The target, a bacterial SCP orthologue domain-containing protein from Actinomycetota: MPARLRVQPPAEVAAARARIAEATAAGTTPERADLRLLVKHYLAVLETRAPGRSVEVRVPPFAAVQVIEGVRHTRGTPPAVIETDAATWIALATGELDWTAATDAGRVVASGERTDLTPYLPLD

The starting design, a 70-residue minibinder: DRELERKLDEFIDEFPDYFGYLFYDFKGDRYGDYRDYYRYRDHRREFYDYLQRRYPREFGREFREWLREQ

The two are predicted to dock like this:
């Protein structure tokens, strides 16, 4: 079993969010370490709030988890799947982007049943 | 090519919370570090093939972006 993701200390989360906001305002690429920290943090929060193995959430290349109670998928069979990039995932998690807006804009790849994360968002 | 393979190993090793998940999805629960398991002869080739088959676009894209930053 891969190690479970851990929520990160609040001060580190806040600092990473501030650095990403600064990079975005400056038109520069956010640091990979800041993206990694926030992606892992918010996936860990989701896993804690909605434990289960019915929906796979992937944020390449930083992390992936299974969440939400329901019918379990066997290995090698795709579960219900949500995929986003890091910026989209962080924006959803912080409430800066609505789930519906993200899906309408094609910023989330979602396939299978019960992939609507609206009931769990935001995660901050 | 051996250099490309070494870079791919480095990429996979750098993102354990992603590739560790994908490896356990591919092979099932195993005790220990996925990085030790995938590097054995048959597991490395099988894991690369699995990644290319199952995640062809995001795996190729993410690896190319990572290479650019090295």

The site on the target centered on a loop carrying P60 and P61 and the strand that follows it, F62 to Q66. Around this largely nonpolar stretch lay the helical residues R32, R36 and K40, the charged strand residues E56, R58 and E83, and the N-terminal M1 and P2. All structures and binding effects described here were computed, not measured.

In the starting complex, the binder's F11, F15, Y18 and E62 gathered around the target's P61, while its Y21 lay along the strand and its Y24 met the N-terminus. Salt bridges linked binder E14 and E69 to target R32, E14 to R36, D17 to K40, E58 to R58 and R61 to E83. Each mutation was made on the best sequence so far, the working design.

The first design, E62H, was predicted to bind less strongly than the starting sequence. The glutamate in the binder's fifth helix had rested against the target's P60 and P61, and histidine did the same, so the contacts did not explain the drop. The negative charge may have been useful near this arginine-rich site.

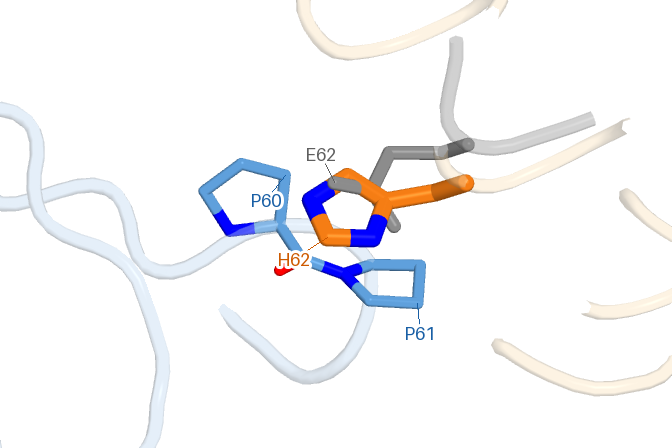
E62H beside target P60 and P61, with the old side chain in gray, the new one in orange and target residues in blue. Only one of the repeated predictions is pictured each time, with dashes for its possible hydrogen bonds; the text counts only contacts that most of the models share.

With E62R, affinity was expected to fall sharply. Arginine stayed against the target's P60 and formed a salt bridge with its E83, but both this residue and the binder's F11 lost touch with target P61. The new charge pair apparently could not make up for poorer coverage of the proline, the reversed charge, or both.

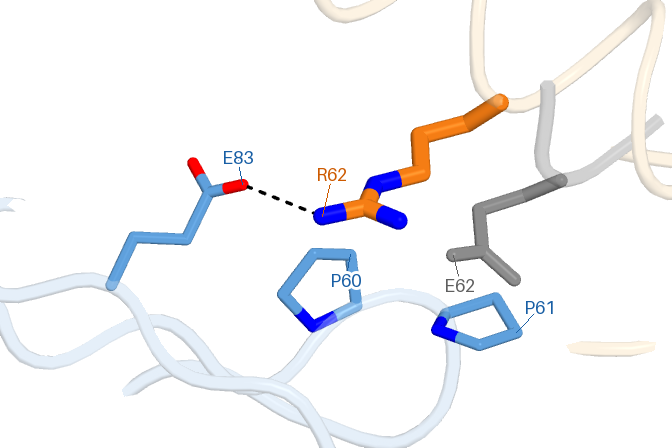
E62R with target residues P60, P61 and E83.

Relative to the working design, Y24I greatly weakened the modelled association. The tyrosine in the binder's second helix had covered the target's M1 and P2, whereas isoleucine found no lasting partner, and binder Y18 also came away from target R58. A short, branched side chain probably lacked the reach to meet the target's N-terminus.

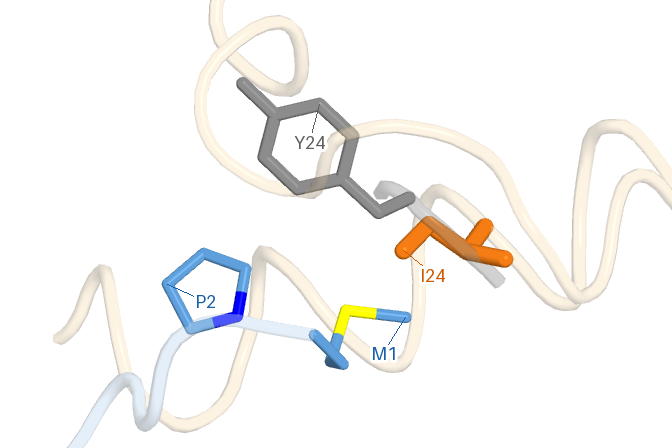
Y24I next to the target's M1 and P2.

The F15L design was computed to bind far less strongly than the working design. From a binder loop, F15 had touched the target's R32, R36, P61 and F62, a setting that suits a flat ring able to lie against arginine, proline and another aromatic. The leucine variant could not be placed reliably, so its contacts were unknown, but hydrophobicity alone seemed insufficient here.

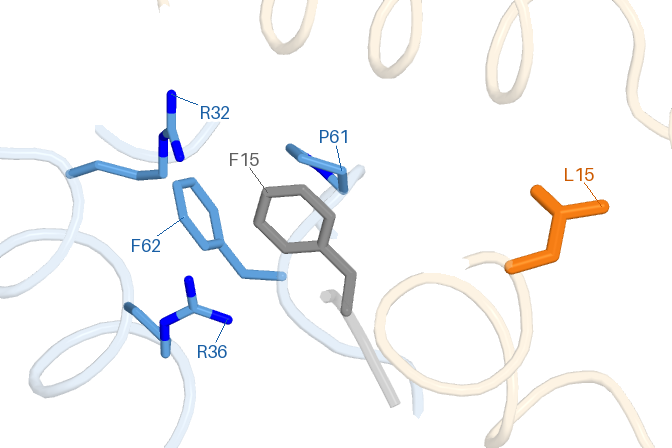
F15L laid onto the earlier design's pose, with target R32, R36, P61 and F62.

With D25R, predicted affinity rose. The aspartate in the binder's second helix had sat close to the target's E56, negative against negative, and arginine turned that likely repulsion into a salt bridge. The gain came even though binder D17 lost a backbone hydrogen bond to target A64 and binder Y21 slipped off target V65. D25R was carried forward into the working design.

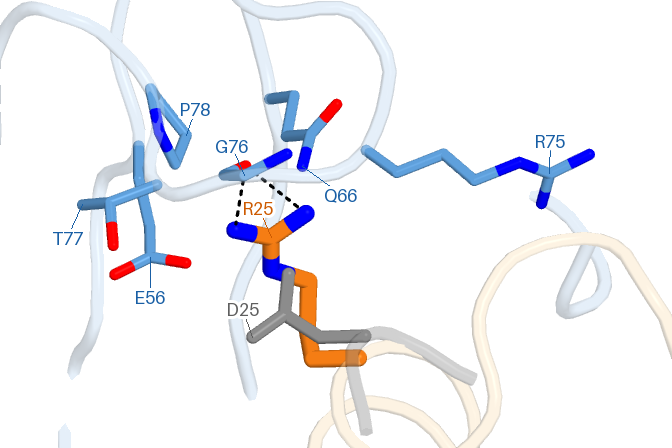
D25R among target residues E56, Q66, R75, G76, T77 and P78.

Against this new working design, D17Y weakened the computed association severely. D17, also in the binder's second helix, had leaned on the target's K40 and formed a salt bridge with it. Tyrosine removed the charge and added a bulky ring, and either could have been responsible. No dependable bound structure emerged to tell them apart.

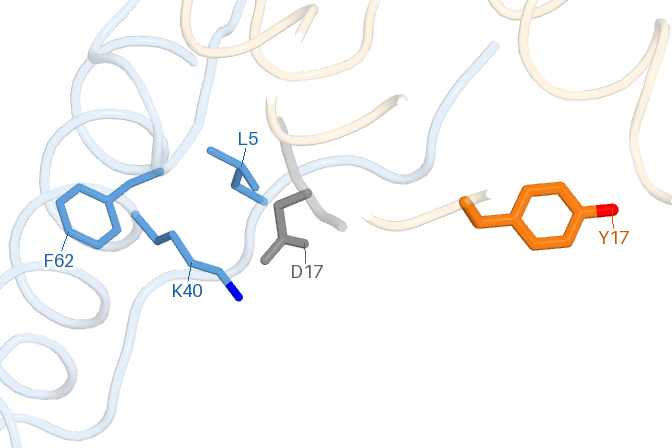
D17Y superimposed on the earlier design's pose, near target L5, K40 and F62.

The Y18M design was predicted to bind much more weakly than the working design. The binder's Y18 had extended from the second helix across target R58 and the stretch from P60 to A64, with a hydrogen bond to R58 as well. With methionine, the binder's position became uncertain. A slim, flexible chain was probably a poor substitute for the broad ring and its hydroxyl.

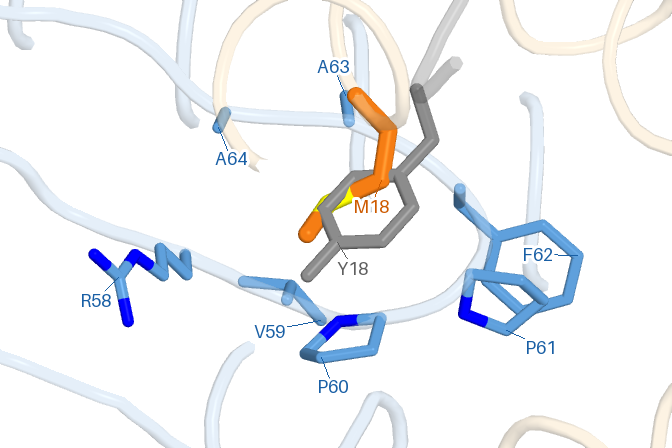
Y18M with the target segment from R58 to A64.

For Y21I, the expected result was a steep loss of affinity. One helical turn along from Y18, the binder's Y21 had lain against the target's E56, A64 and Q66 and hydrogen bonded to E56 and Q66. Isoleucine has neither a ring nor a polar tip to offer that mixed surface, which may explain the loss, though the variant's complex was too uncertain to inspect.

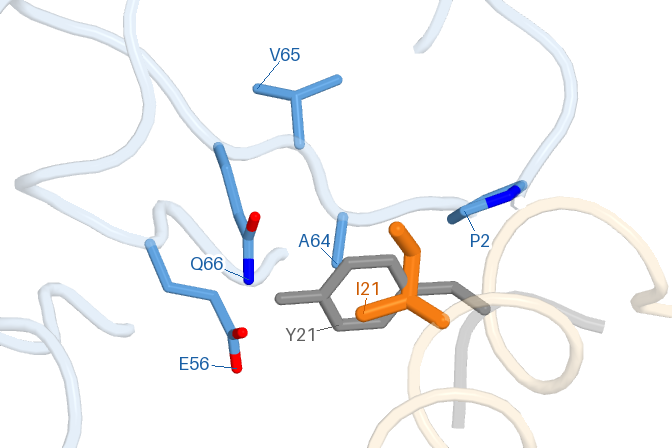
Y21I with target P2, E56, A64, V65 and Q66.

Compared with the working design, R54L greatly weakened the predicted association. R54, in the binder's fourth helix, had only grazed the target's T77, yet the leucine variant had no convincing binding arrangement. So small a contact did not account for the result. Arginine may have mattered to the binder's own structure or charge balance.

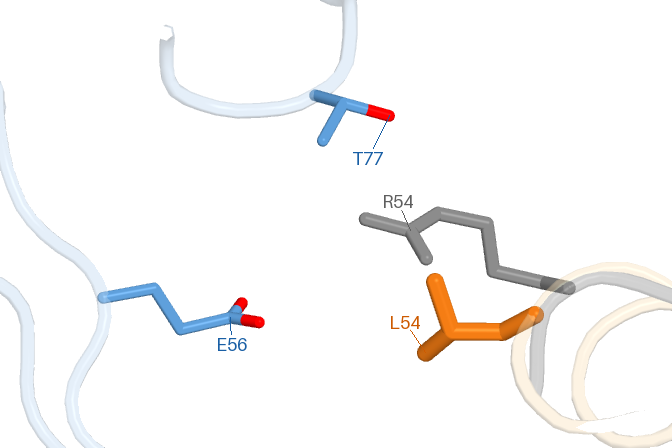
R54L laid onto the earlier design's pose, with target E56 and T77.

The Y21L design bound far less strongly than the working design in the prediction, and where it would sit was unclear. Leucine generally suits a helix better than isoleucine, but it is equally unable to reproduce tyrosine's hydrogen bonds to the target's E56 and Q66. Together, the two mutations suggested that this position needed the ring, the hydroxyl or both.

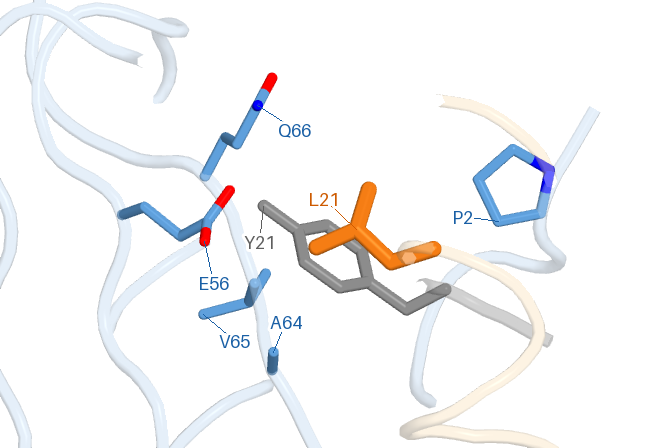
Y21L beside the target's P2, E56, A64, V65 and Q66.

With F11K, affinity was expected to decrease. The phenylalanine in the binder's first helix had pressed against target P61, while lysine held no consistent contact. The salt bridge from nearby binder E14 to target R36 also disappeared. A charged, flexible side chain was presumably a poorer partner for the nonpolar proline ring.

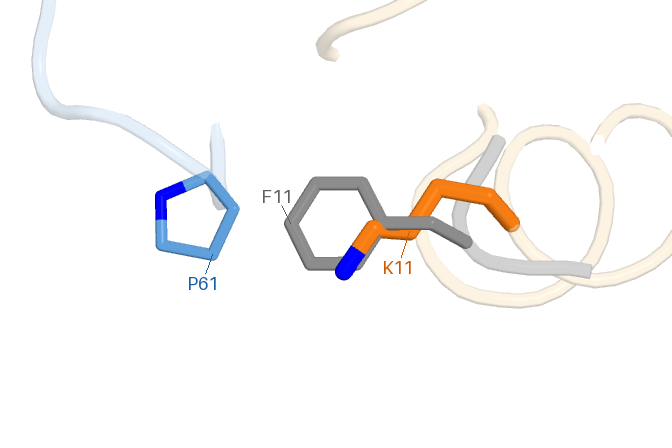
F11K next to target P61.

Relative to the working design, Y55K weakened the modelled association. Y55, in the loop before the binder's fifth helix, had lain against the target's R58. Lysine merely brushed that arginine and target E83, although binder D17 regained its backbone hydrogen bond to target A64. An aromatic face is a good partner for arginine, and losing it was the likely cost.

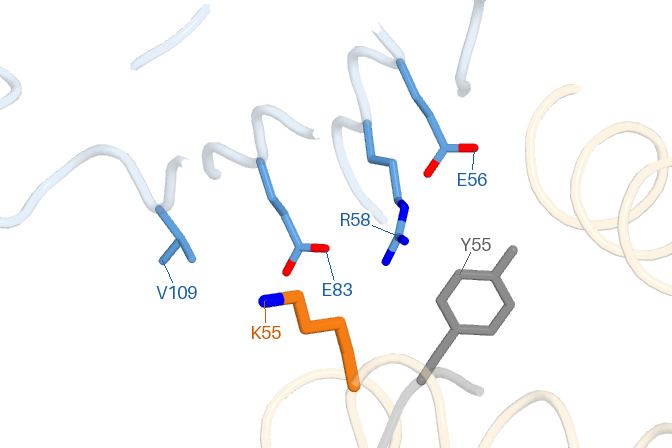
Y55K with target residues E56, R58, E83 and V109.

The D17I design was computed to bind much less strongly than the working design, with no trustworthy placement on the target. Like tyrosine, isoleucine could not form aspartate's salt bridge to target K40. Similar losses from two differently shaped side chains pointed to the missing charge, though both are also bulkier than aspartate.

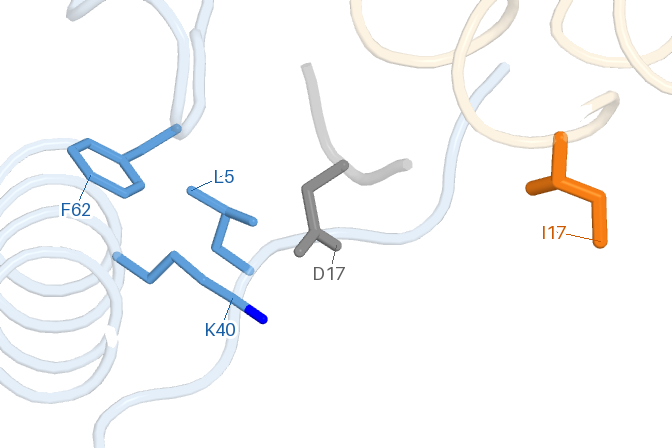
D17I superimposed on the earlier design's pose, with target L5, K40 and F62.

With Y55L, predicted affinity dropped steeply. Leucine gave up the tyrosine's contact with target R58 and kept no other. Binder Y18 also stopped resting on that arginine, and binder E58 left target P60. This wider loosening may explain why leucine fared worse than lysine had.

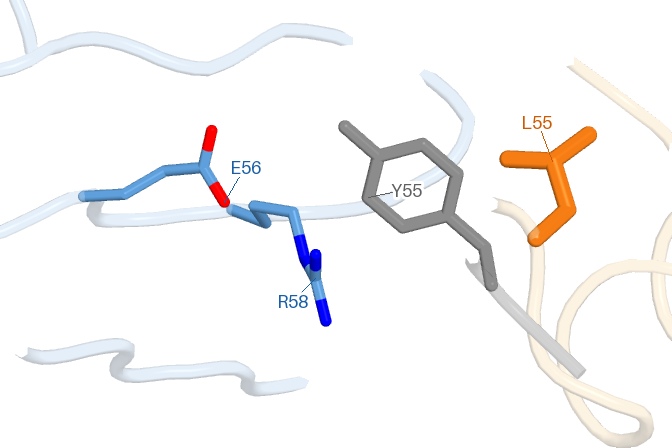
Y55L near the target's E56 and R58.

Compared with the working design, R30E strengthened the predicted association. Neither arginine nor glutamate at this binder loop position made a persistent contact with the target. Elsewhere, however, the binder's D29 gained a hydrogen bond to the backbone of target M1, and its Y21 returned to target V65. The benefit was presumably indirect, through the loop's shape or the binder's overall charge. R30E joined D25R in the working design.

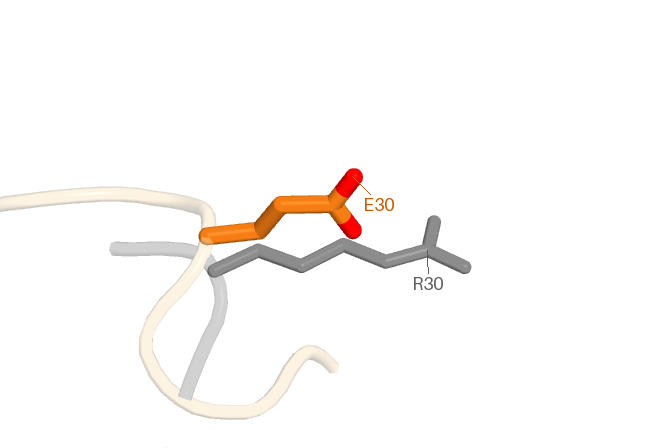
R30E, with no target residue close enough to be drawn.

The Y55F design was predicted to bind less strongly than this double mutant. Phenylalanine preserved the contact with target R58, but the binder lost the hydrogen bond from D29 to target M1, the salt bridge from R61 to target E83 and the contact of E62 with target P60. Since only the hydroxyl had been removed, it seemed to matter too, although it had no evident partner on the target.

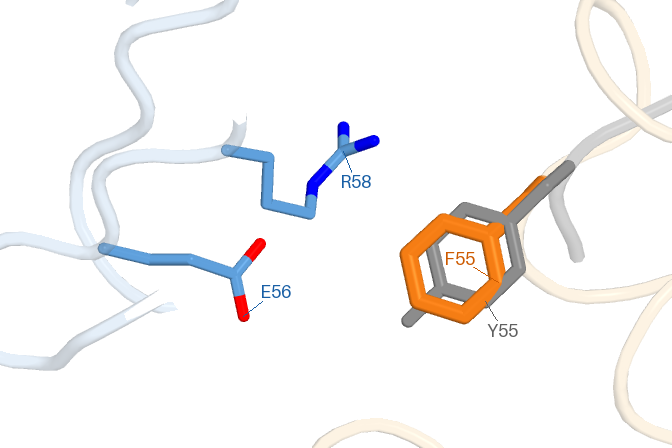
Y55F alongside target E56 and R58.

When E62H was made on the double mutant, computed affinity decreased, as it had on the starting sequence. Histidine again matched glutamate's contacts with target P60 and P61. This time the binder's Y21, D29 and R61 lost their respective links to the target's V65, M1 and E83. Both histidine designs and the arginine one were consistent with a preference for negative charge here.

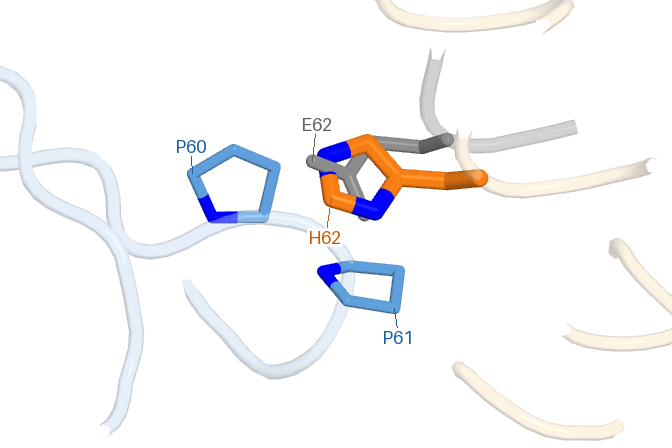
E62H with the target's P60 and P61.

Relative to the working design, R25E weakened the modelled association by a wide margin. Glutamate replaced the salt bridge to target E56 with a meeting of like charges. It did form hydrogen bonds with the target's Q66 and H73 and a backbone hydrogen bond with its R75, while binder D29 traded its bond to target M1 for a salt bridge to R75. These additions apparently counted for less than the charge match with E56.

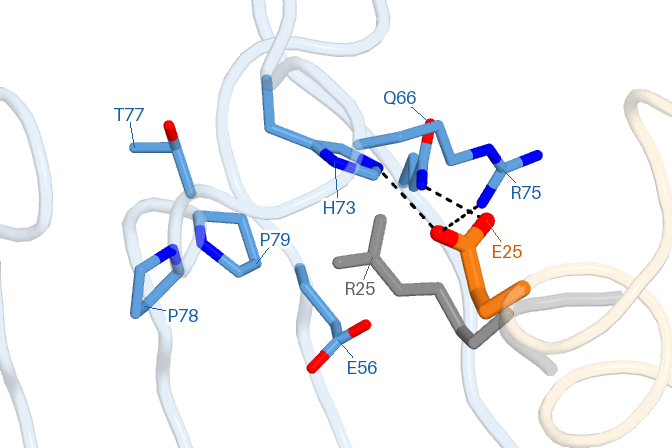
R25E among target residues E56, Q66, H73, R75, T77, P78 and P79.

The best design overall was D25R/R30E, predicted to bind far more strongly than the start and modelled with a confident interface: DRELERKLDEFIDEFPDYFGYLFYRFKGDEYGDYRDYYRYRDHRREFYDYLQRRYPREFGREFREWLREQ

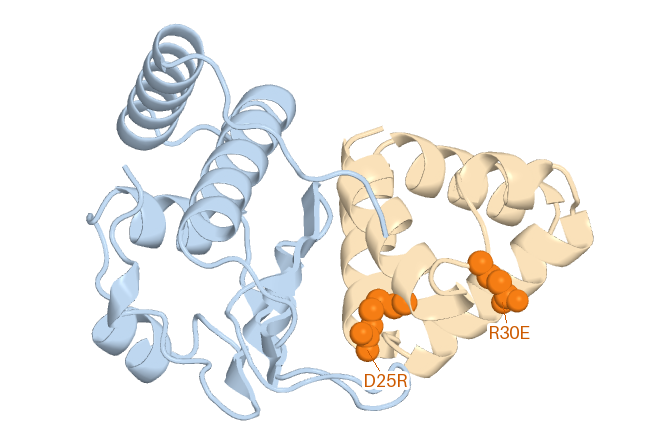
The whole final complex, with the target in pale blue, the binder in pale orange and the D25R/R30E side chains as orange spheres.

For this target, the predictions favored an aromatic core on the binder: F11, F15 and Y18 around the target's P61, Y21 along its strand and hydrogen bonded to E56 and Q66, Y24 over its N-terminus, and Y55 against its R58. Every swap of one of these rings for leucine, isoleucine or methionine carried a large predicted cost, and lysine was also unfavorable at binder positions 11 and 55. At 55, even phenylalanine fell short of tyrosine.

Around that core, the predictions favored matched charges, with aspartate at binder position 17 for target K40 and arginine at 25 for target E56. The salt bridges from binder E14, E58, R61 and E69 were present in the best design but were never tested by mutating those residues. Glutamate was preferred at binder positions 30 and 62 and arginine at 54, for reasons their own contacts did not settle. The changes to avoid, by these predictions, were removing the rings, making position 17 bulky and uncharged, and placing an acid opposite the target's E56, even when it brought extra hydrogen bonds.